The site on Acinetobacter baumannii phosphoribosylanthranilate isomerase poses a mixed chemical problem: nonpolar side chains from a strand and a neighbouring helix lie among exposed backbone groups and charged residues. A binder has to cover the nonpolar surface while offering partners to any polar groups it removes from water. The binder here is a 125-residue nanobody, numbered sequentially along its chain rather than by an antibody convention. The structures and effects described are all computed predictions, and none has been tested by experiment.

Target sequence: VAAGADAIGFVFFPPSPRHVTVEQAQELAQVIPPYVQMVGLFVNASATEIQDVLDCVPLDVLQLHGDETPEQCQEIARHCKRRWYK

Starting nanobody: QVQLVESGGGSVQAGGSLRLSCAASGSLSDFQVLGWFRQAPGKEREGVAALITASGSAYYANSVKGRFTVSLDNAKNTVYLQMNSLKPEDTALYYCAAYSGFDPSSSPPKNSIYWGQGTQVTVSA

This is the structural model for those sequences.
Amino acid sequence: VAAGADAIGFVFFPPSPRHVTVEQAQELAQVIPPYVQMVGLFVNASATEIQDVLDCVPLDVLQLHGDETPEQCQEIARHCKRRWYK
Amino acid sequence: QVQLVESGGGSVQAGGSLRLSCAASGSLSDFQVLGWFRQAPGKEREGVAALITASGSAYYANSVKGRFTVSLDNAKNTVYLQMNSLKPEDTALYYCAAYSGFDPSSSPPKNSIYWGQGTQVTVSA
Repeated sequence: VAAGADAIGFVFFPPSPRHVTVEQAQELAQVIPPYVQMVGLFVNASATEIQDVLDCVPLDVLQLHGDETPEQCQEIARHCKRRWYK
Repeated sequence: QVQLVESGGGSVQAGGSLRLSCAASGSLSDFQVLGWFRQAPGKEREGVAALITASGSAYYANSVKGRFTVSLDNAKNTVYLQMNSLKPEDTALYYCAAYSGFDPSSSPPKNSIYWGQGTQVTVSA
């Protein structure tokens, strides 16, 4: 089994009836080793909201899938110290 | 909507084996992660094992490594947890879970975790 080939994505978008809570993501992450990439998807979340998730879930990359401008995405990435993509 | 049903729990003496099954109403291979969790009385639920469906990679909590094996039988649409060399500390309510992953092309983006009702495992000294 190739380590580092796996990635898991989590959606932190509360308005969705199918969104994942921080607690649910934490539970799943308990059995996933740190070399598996964890991507968090956010829609128009503030840097503070994203950081609150990061304090609980070891996300490696942020997917900023809302109406965030490039400048907003860069500020979020700087604040949270994570790479990002749309 | 996917429903998950666990079975195979029961009582066993220490050193024994049990195989838990989790059958689903929808295709389990469509989920990103299939997992087993457990909750002992008075404790928080903890992760036991996870299977990444795309690669077939399996991961385990340190407390069960070498004793438990997670697997998926696509033909039976069932995920299993083989539990060997059971210890009294393995006593818990065991849940299967299926995590759908996300689809960034959907609007809005979606994911969800589905849980079963749990099956009791009791290990006597």

In the starting model, CDR1 meets the target strand at Ile8 and Gly9, CDR2 surrounds target Asp6, and CDR3 extends over target Phe10 and Val11. The framework lies against the helix, where binder Arg45 forms a salt bridge with target Glu27. Each mutant is built on, and compared with, the best nanobody so far, called the parent.

On a first look at the model, Tyr99→Ser seems to hurt binding. In the parent, this CDR3 tyrosine rests against target Ile8, Gly9, Phe10, Val20 and Leu28 and hydrogen-bonds to the Gly9 backbone. The mutant cannot be placed reliably on the target, so its contacts are unknown, but serine is probably too small and polar for these surroundings. Tyrosine stays.

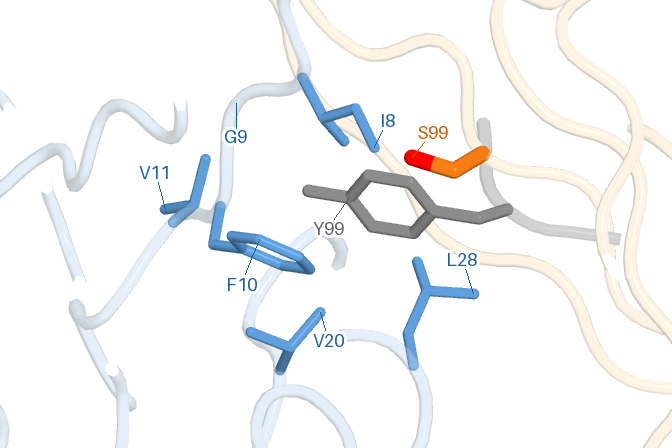
Tyr99→Ser is shown near target Ile8, Phe10 and Leu28, with the old side chain gray, the new one orange and target residues blue. In every panel, a dashed line is a polar contact in that particular model; the text follows the consensus of the predictions, so the two can differ.

The Val33→Ile/Tyr59→Arg/Pro108→Ile/Pro109→Val mutant is predicted to bind about as well as the parent. In CDR1, Ile33 adds contact with target Ile32. In CDR2, Arg59 trades the tyrosine's hydrogen bond to target Asp6 for one to the backbone of target Ile32. In CDR3, position 108 leaves target Phe13, and position 109 remains marginal. The pose also shifts, and binder Gln32 loses its bond to target Gly9. Gains and losses may cancel, and the parent is kept.

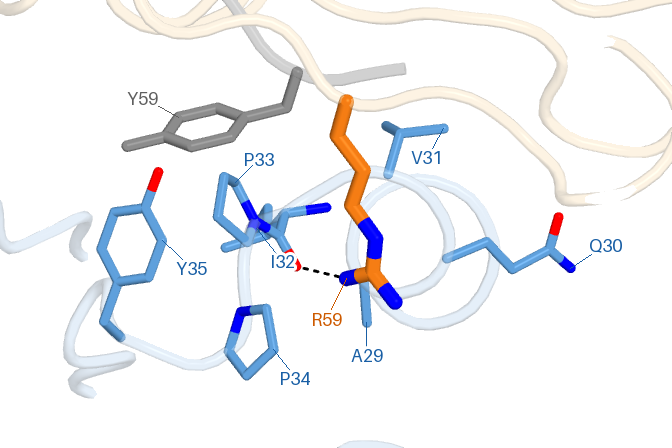
Tyr59→Arg is shown beside target Val31, Ile32, Pro33 and Pro34.

Tyr99→Leu is expected to improve binding. Leucine retains contact with target Phe10 and Leu28 but gives up the tyrosine's other contacts, including its hydrogen bond. Meanwhile, binder Asn111 and Ser112 gain hydrogen bonds to the target backbone at Gly9 and Arg18, respectively. A compact hydrophobe may supply the packing that serine cannot while letting CDR3 settle more favorably. This mutant becomes the parent.

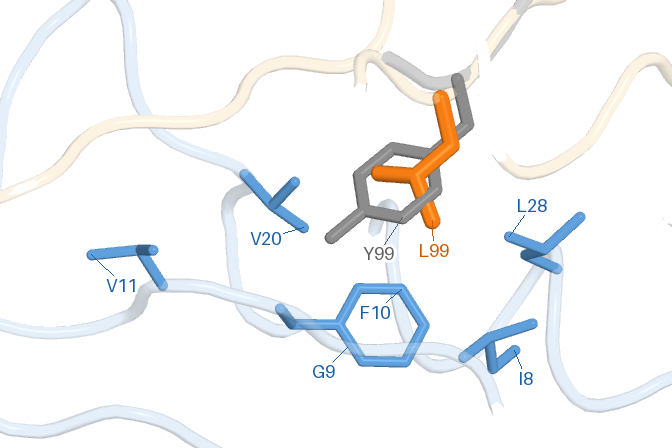
Tyr99→Leu is shown among target Ile8, Gly9, Phe10, Val20 and Leu28.

What Tyr59→Leu does to predicted binding is weaken it. The CDR2 tyrosine hydrogen-bonds to target Asp6 and lies against target Pro33, Tyr35 and Val36, whereas leucine touches target Val31, Ile32 and Pro33. Losing the ring and its hydrogen bond, with no new polar contact in exchange, plausibly accounts for the cost in this parent. The replacement is not adopted.

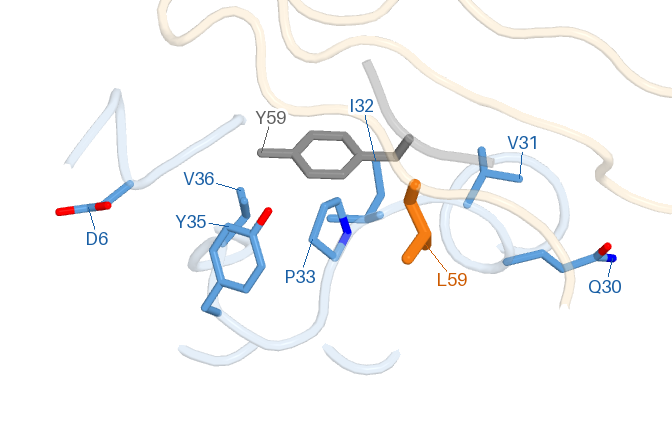
Tyr59→Leu is shown with target Asp6, Val31, Pro33, Tyr35 and Val36.

Modeling suggests that, upon Gly101→Arg/Phe102→Leu/Pro109→Leu/Ile113→Leu, the binder gains affinity. Among these CDR3 residues, Leu102 keeps target Val11 and Leu41 and adds Gly9, while Leu113 keeps target Gln24 but leaves Val20. Position 109 exchanges packing against target Leu41 and His65 for a hydrogen bond from its own backbone to target His19. Arg101, like the glycine before it, has no lasting contact. Binder Lys110 also ceases to sit near the like-charged target Arg18. No single replacement can be credited, and all four are carried forward.

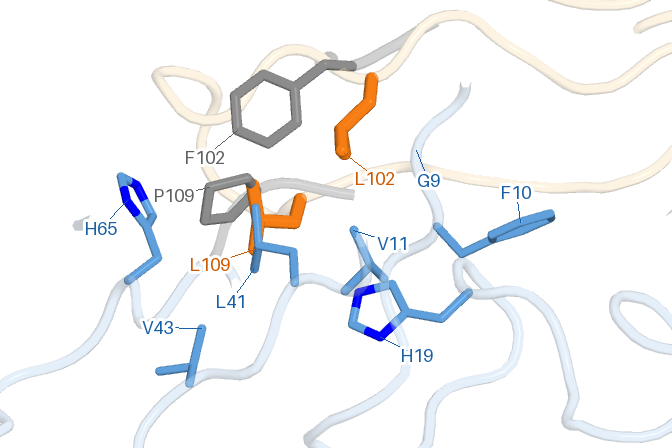
Phe102→Leu/Pro109→Leu is shown with target Gly9, Val11, His19, Leu41 and His65.

Consider Val33→Phe, which improves computed binding. The CDR1 valine touches target Ile8 and Leu28; phenylalanine keeps both and reaches target Val31 and Ile32 as well. Binder Ile52 also gains contact with target Ile8. The ring appears to fill a nonpolar space between strand and helix that valine only partly occupies, and it joins the parent.

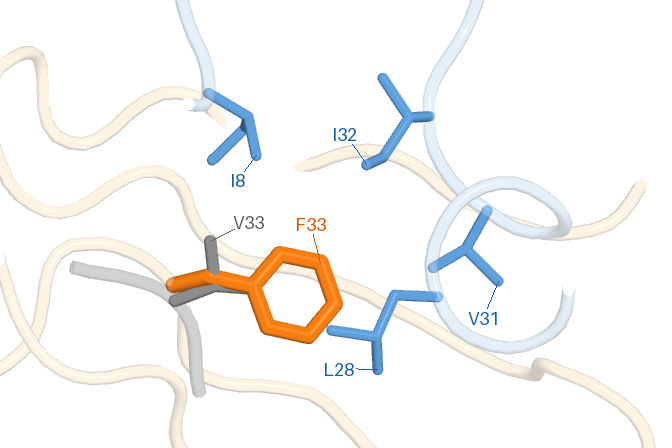
Val33→Phe is shown among target Ile8, Leu28, Val31 and Ile32.

At first sight, Ser107→Asp seems to hurt predicted binding. Neither residue at this CDR3 position touches the target consistently, so direct contacts do not explain the result. Nearby, binder Leu109 loses a backbone hydrogen bond to target Arg18 and gains packing against target Leu41, which may reflect an altered loop shape. Serine is retained.

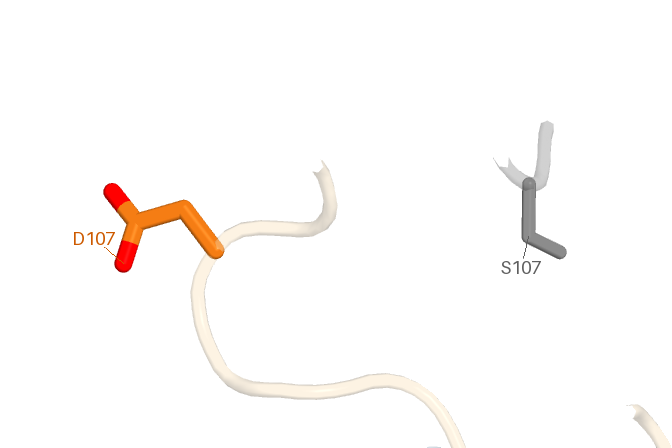
Ser107→Asp is shown with the old binder laid onto the new pose and no target residue near enough to draw.

The Arg101→Asp mutant binds the target about as well as the parent in the model. Neither side chain engages the target steadily, which probably explains why this CDR3 position tolerates a charge reversal. Contacts gained elsewhere, such as binder Pro104 against target His65, bring no evident benefit. The parent keeps arginine.

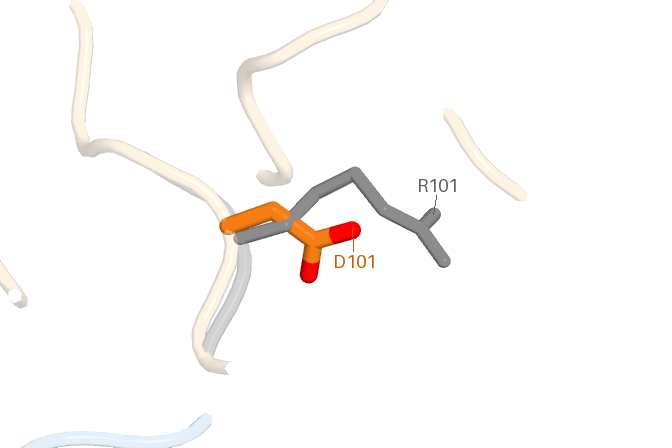
Arg101→Asp is shown with no target residue close enough to be drawn.

Asn111→Glu is expected to leave binding as it is. In this parent, the CDR3 asparagine only grazes target Arg18, and glutamate merely brushes target Pro17 and Arg18. No salt bridge appears, a reminder that neighbouring opposite charges need not pair. The parent is unchanged.

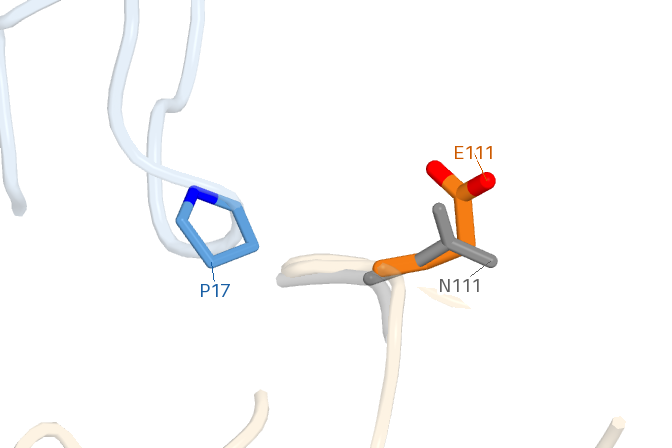
Asn111→Glu is shown near target Pro17.

The predicted effect of Leu102→Phe/Leu109→Pro is to weaken binding greatly. Both replacements restore starting residues in CDR3. Phe102 adds target Phe10 and Leu41 to the leucine's contacts with Gly9 and Val11, while Pro109 rests on target His65 and loses the backbone hydrogen bond to target Arg18. Proline has no amide hydrogen to donate and restricts the backbone, which offers a plausible cause, although the ring at 102 may contribute. The mutant is set aside.

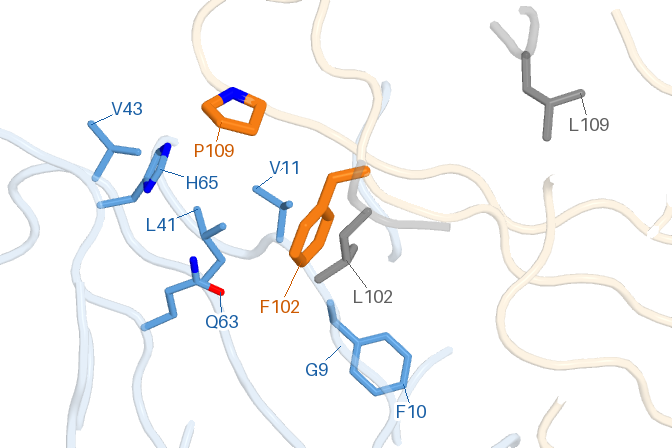
Leu102→Phe/Leu109→Pro is shown with target Phe10, Val11, Leu41 and His65.

Modeling suggests that, with Tyr59→Leu/Leu102→Ile, the binder gains affinity. Leu59 keeps only target Pro33 and forfeits the hydrogen bond to target Asp6, while Ile102 adds target Phe10 to Gly9 and Val11. Binder Ile52 gains target Val36, and the backbone of binder Leu109 bonds to target His19. Because Tyr59→Leu alone is unfavorable in an earlier parent, the isoleucine may be compensating, but the background has changed and neither replacement is isolated here. Both enter the parent.

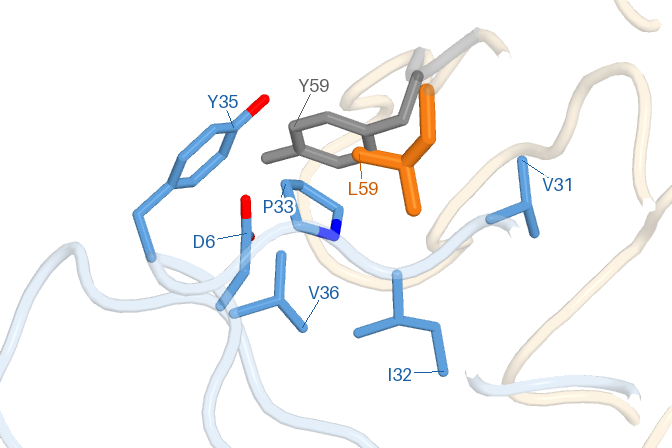
Tyr59→Leu is shown beside target Asp6, Pro33, Tyr35 and Val36.

Consider Gln32→Asn/Leu99→Ile, which sharply worsens predicted binding. In the parent, Gln32 of CDR1 hydrogen-bonds to the backbone of target Gly9, and Leu99 lies against target Phe10 and Leu28. The mutant has no dependable bound arrangement. Asparagine may be too short to reach the strand, and isoleucine, which branches nearer the backbone, may fit poorly, but the two effects cannot be separated. Neither is kept.

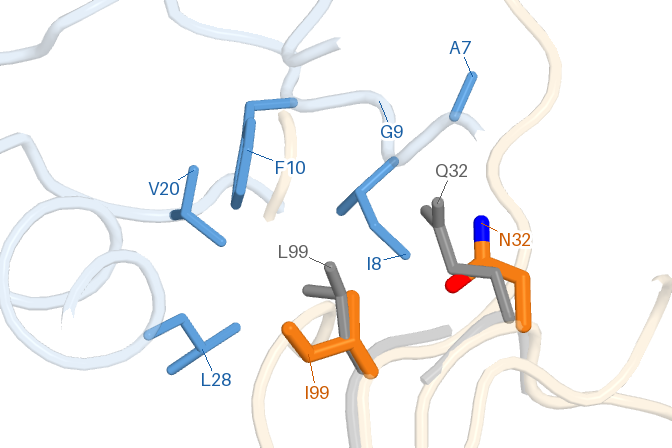
Gln32→Asn/Leu99→Ile is laid onto the parent's pose, near target Ile8, Gly9, Phe10 and Leu28.

A brief look at Leu113→Ile suggests that it hurts modelled binding. Near the end of CDR3, isoleucine keeps the leucine's contacts with target Gln24 and Leu28 and adds Val20. The contacts therefore do not explain the loss, though branching close to the backbone might strain the loop. Leucine remains.

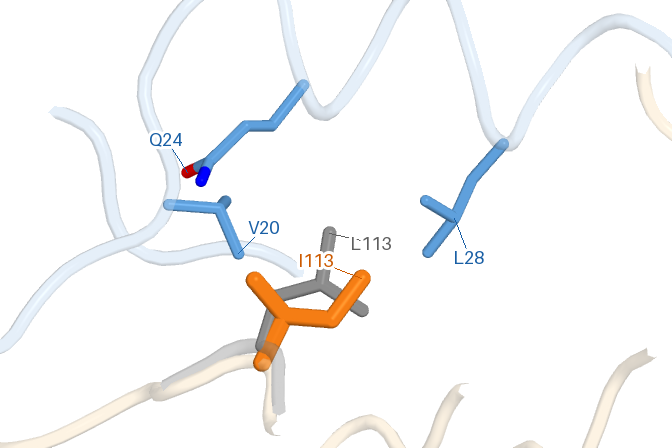
Leu113→Ile is shown with target Val20, Gln24 and Leu28.

The Phe33→Trp mutant is predicted to bind far worse. Phenylalanine sits among target Ile8, Leu28, Val31 and Ile32, whereas the tryptophan mutant cannot be positioned with confidence. Since phenylalanine outperforms valine, this space seems to reward bulk only up to a limit that the indole exceeds. The parent stands.

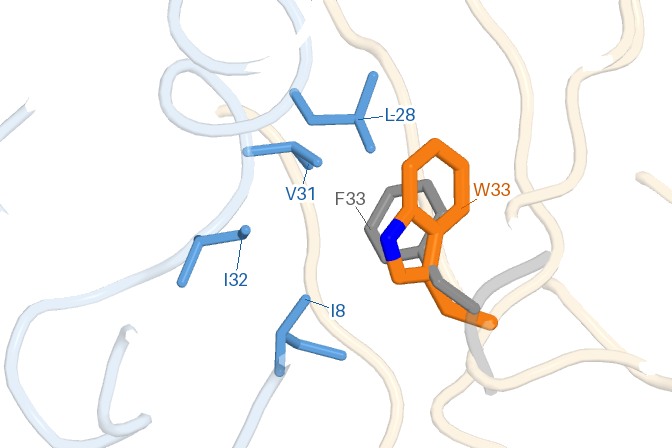
Phe33→Trp is laid onto the parent's pose, among target Ile8, Leu28, Val31 and Ile32.

Gln32→Ala is expected to weaken binding severely. Alanine cannot make the side-chain hydrogen bond to the backbone of target Gly9 and has no persistent contact of its own. CDR3 contacts change too: binder Leu99 leaves target Leu28, and binder Pro104 loses its backbone bond to target His65. The glutamine thus appears to anchor more than its immediate surroundings, and it is retained.

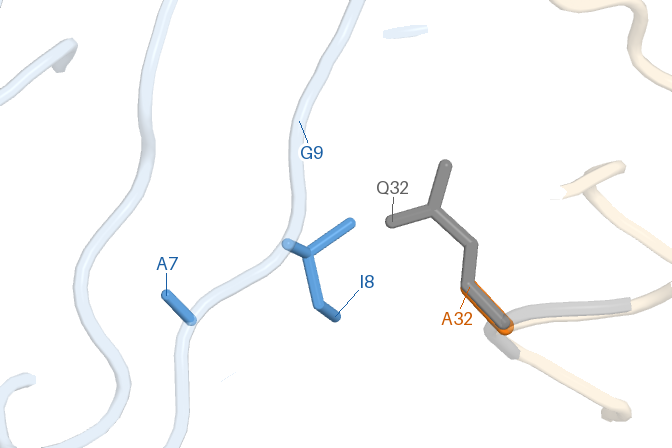
Gln32→Ala is shown beside target Ala7, Ile8 and Gly9.

What Phe33→Pro/Ile52→Tyr/Ser57→Thr/Leu99→Met does to computed binding is weaken it greatly. In the parent, Phe33 and Leu99 share target Leu28, Ile52 covers target Asp6, Ile8 and Val36, and Ser57 hydrogen-bonds to that aspartate. With all three CDRs altered, no trustworthy pose emerges. Loss of the ring at 33 is a reasonable suspect, but not an established cause. None of the replacements is carried forward.

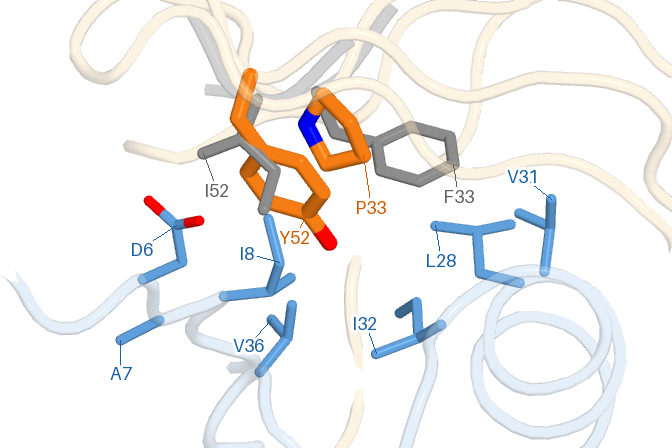
Phe33→Pro/Ile52→Tyr is laid onto the parent's pose, with target Asp6, Ile8, Leu28 and Val36.

Modeling suggests that, upon Ser55→Thr/Ile102→Met, the binder loses affinity. Thr55 in CDR2 preserves the hydrogen bond to target Asp6 and also presses against it. Met102 keeps target Gly9, Phe10 and Val11 and reaches Leu41. These added contacts do not account for the decline; crowding at the aspartate or the cost of ordering a flexible methionine might. The parent is kept.

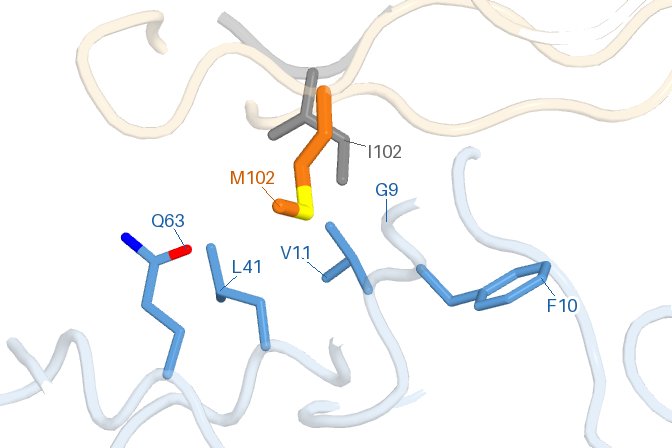
Ile102→Met is shown with target Gly9, Phe10, Val11 and Leu41.

The best design overall carries Val33→Phe/Tyr59→Leu/Tyr99→Leu/Gly101→Arg/Phe102→Ile/Pro109→Leu/Ile113→Leu. It is predicted to bind far better than the starting nanobody, and its interface is modelled with confidence.

Final nanobody: QVQLVESGGGSVQAGGSLRLSCAASGSLSDFQFLGWFRQAPGKEREGVAALITASGSALYANSVKGRFTVSLDNAKNTVYLQMNSLKPEDTALYYCAALSRIDPSSSPLKNSLYWGQGTQVTVSA

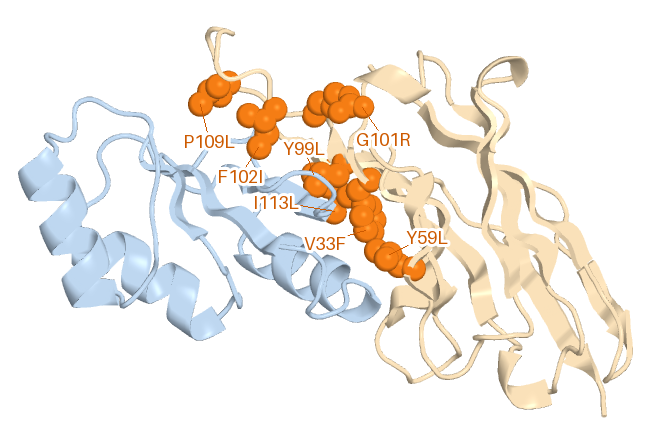
The whole final complex is shown with the target pale blue, the binder pale orange and side chains that differ from the start as orange spheres.

The predictions favor a binder that fits well-sized hydrophobes between the target's strand and helix and hydrogen-bonds to the exposed backbone alongside. The clearest preferences are phenylalanine at binder position 33, leucine at 99 and glutamine at 32, whose amide reaches target Gly9. Leucine is preferred to isoleucine at 113. A branched aliphatic residue at 102 and leucine at 109, whose backbone bonds to target Arg18 and His19, are favored within combinations, while leucine at 59 appears in an improvement only alongside Ile102. Binder Ser55 and Ser57 at target Asp6, and binder Arg45 at target Glu27, supply further polar contacts, though none is tested alone. Positions 101 and 111 tolerate the acidic replacements tried.

The predictions disfavor serine at binder position 99, alanine at 32, tryptophan at 33, aspartate at 107 and the joint return of Phe102 and Pro109. Several mutants touch more of the target yet fare worse, so side-chain fit and preserved backbone hydrogen bonds appear to be better guides than added contact alone.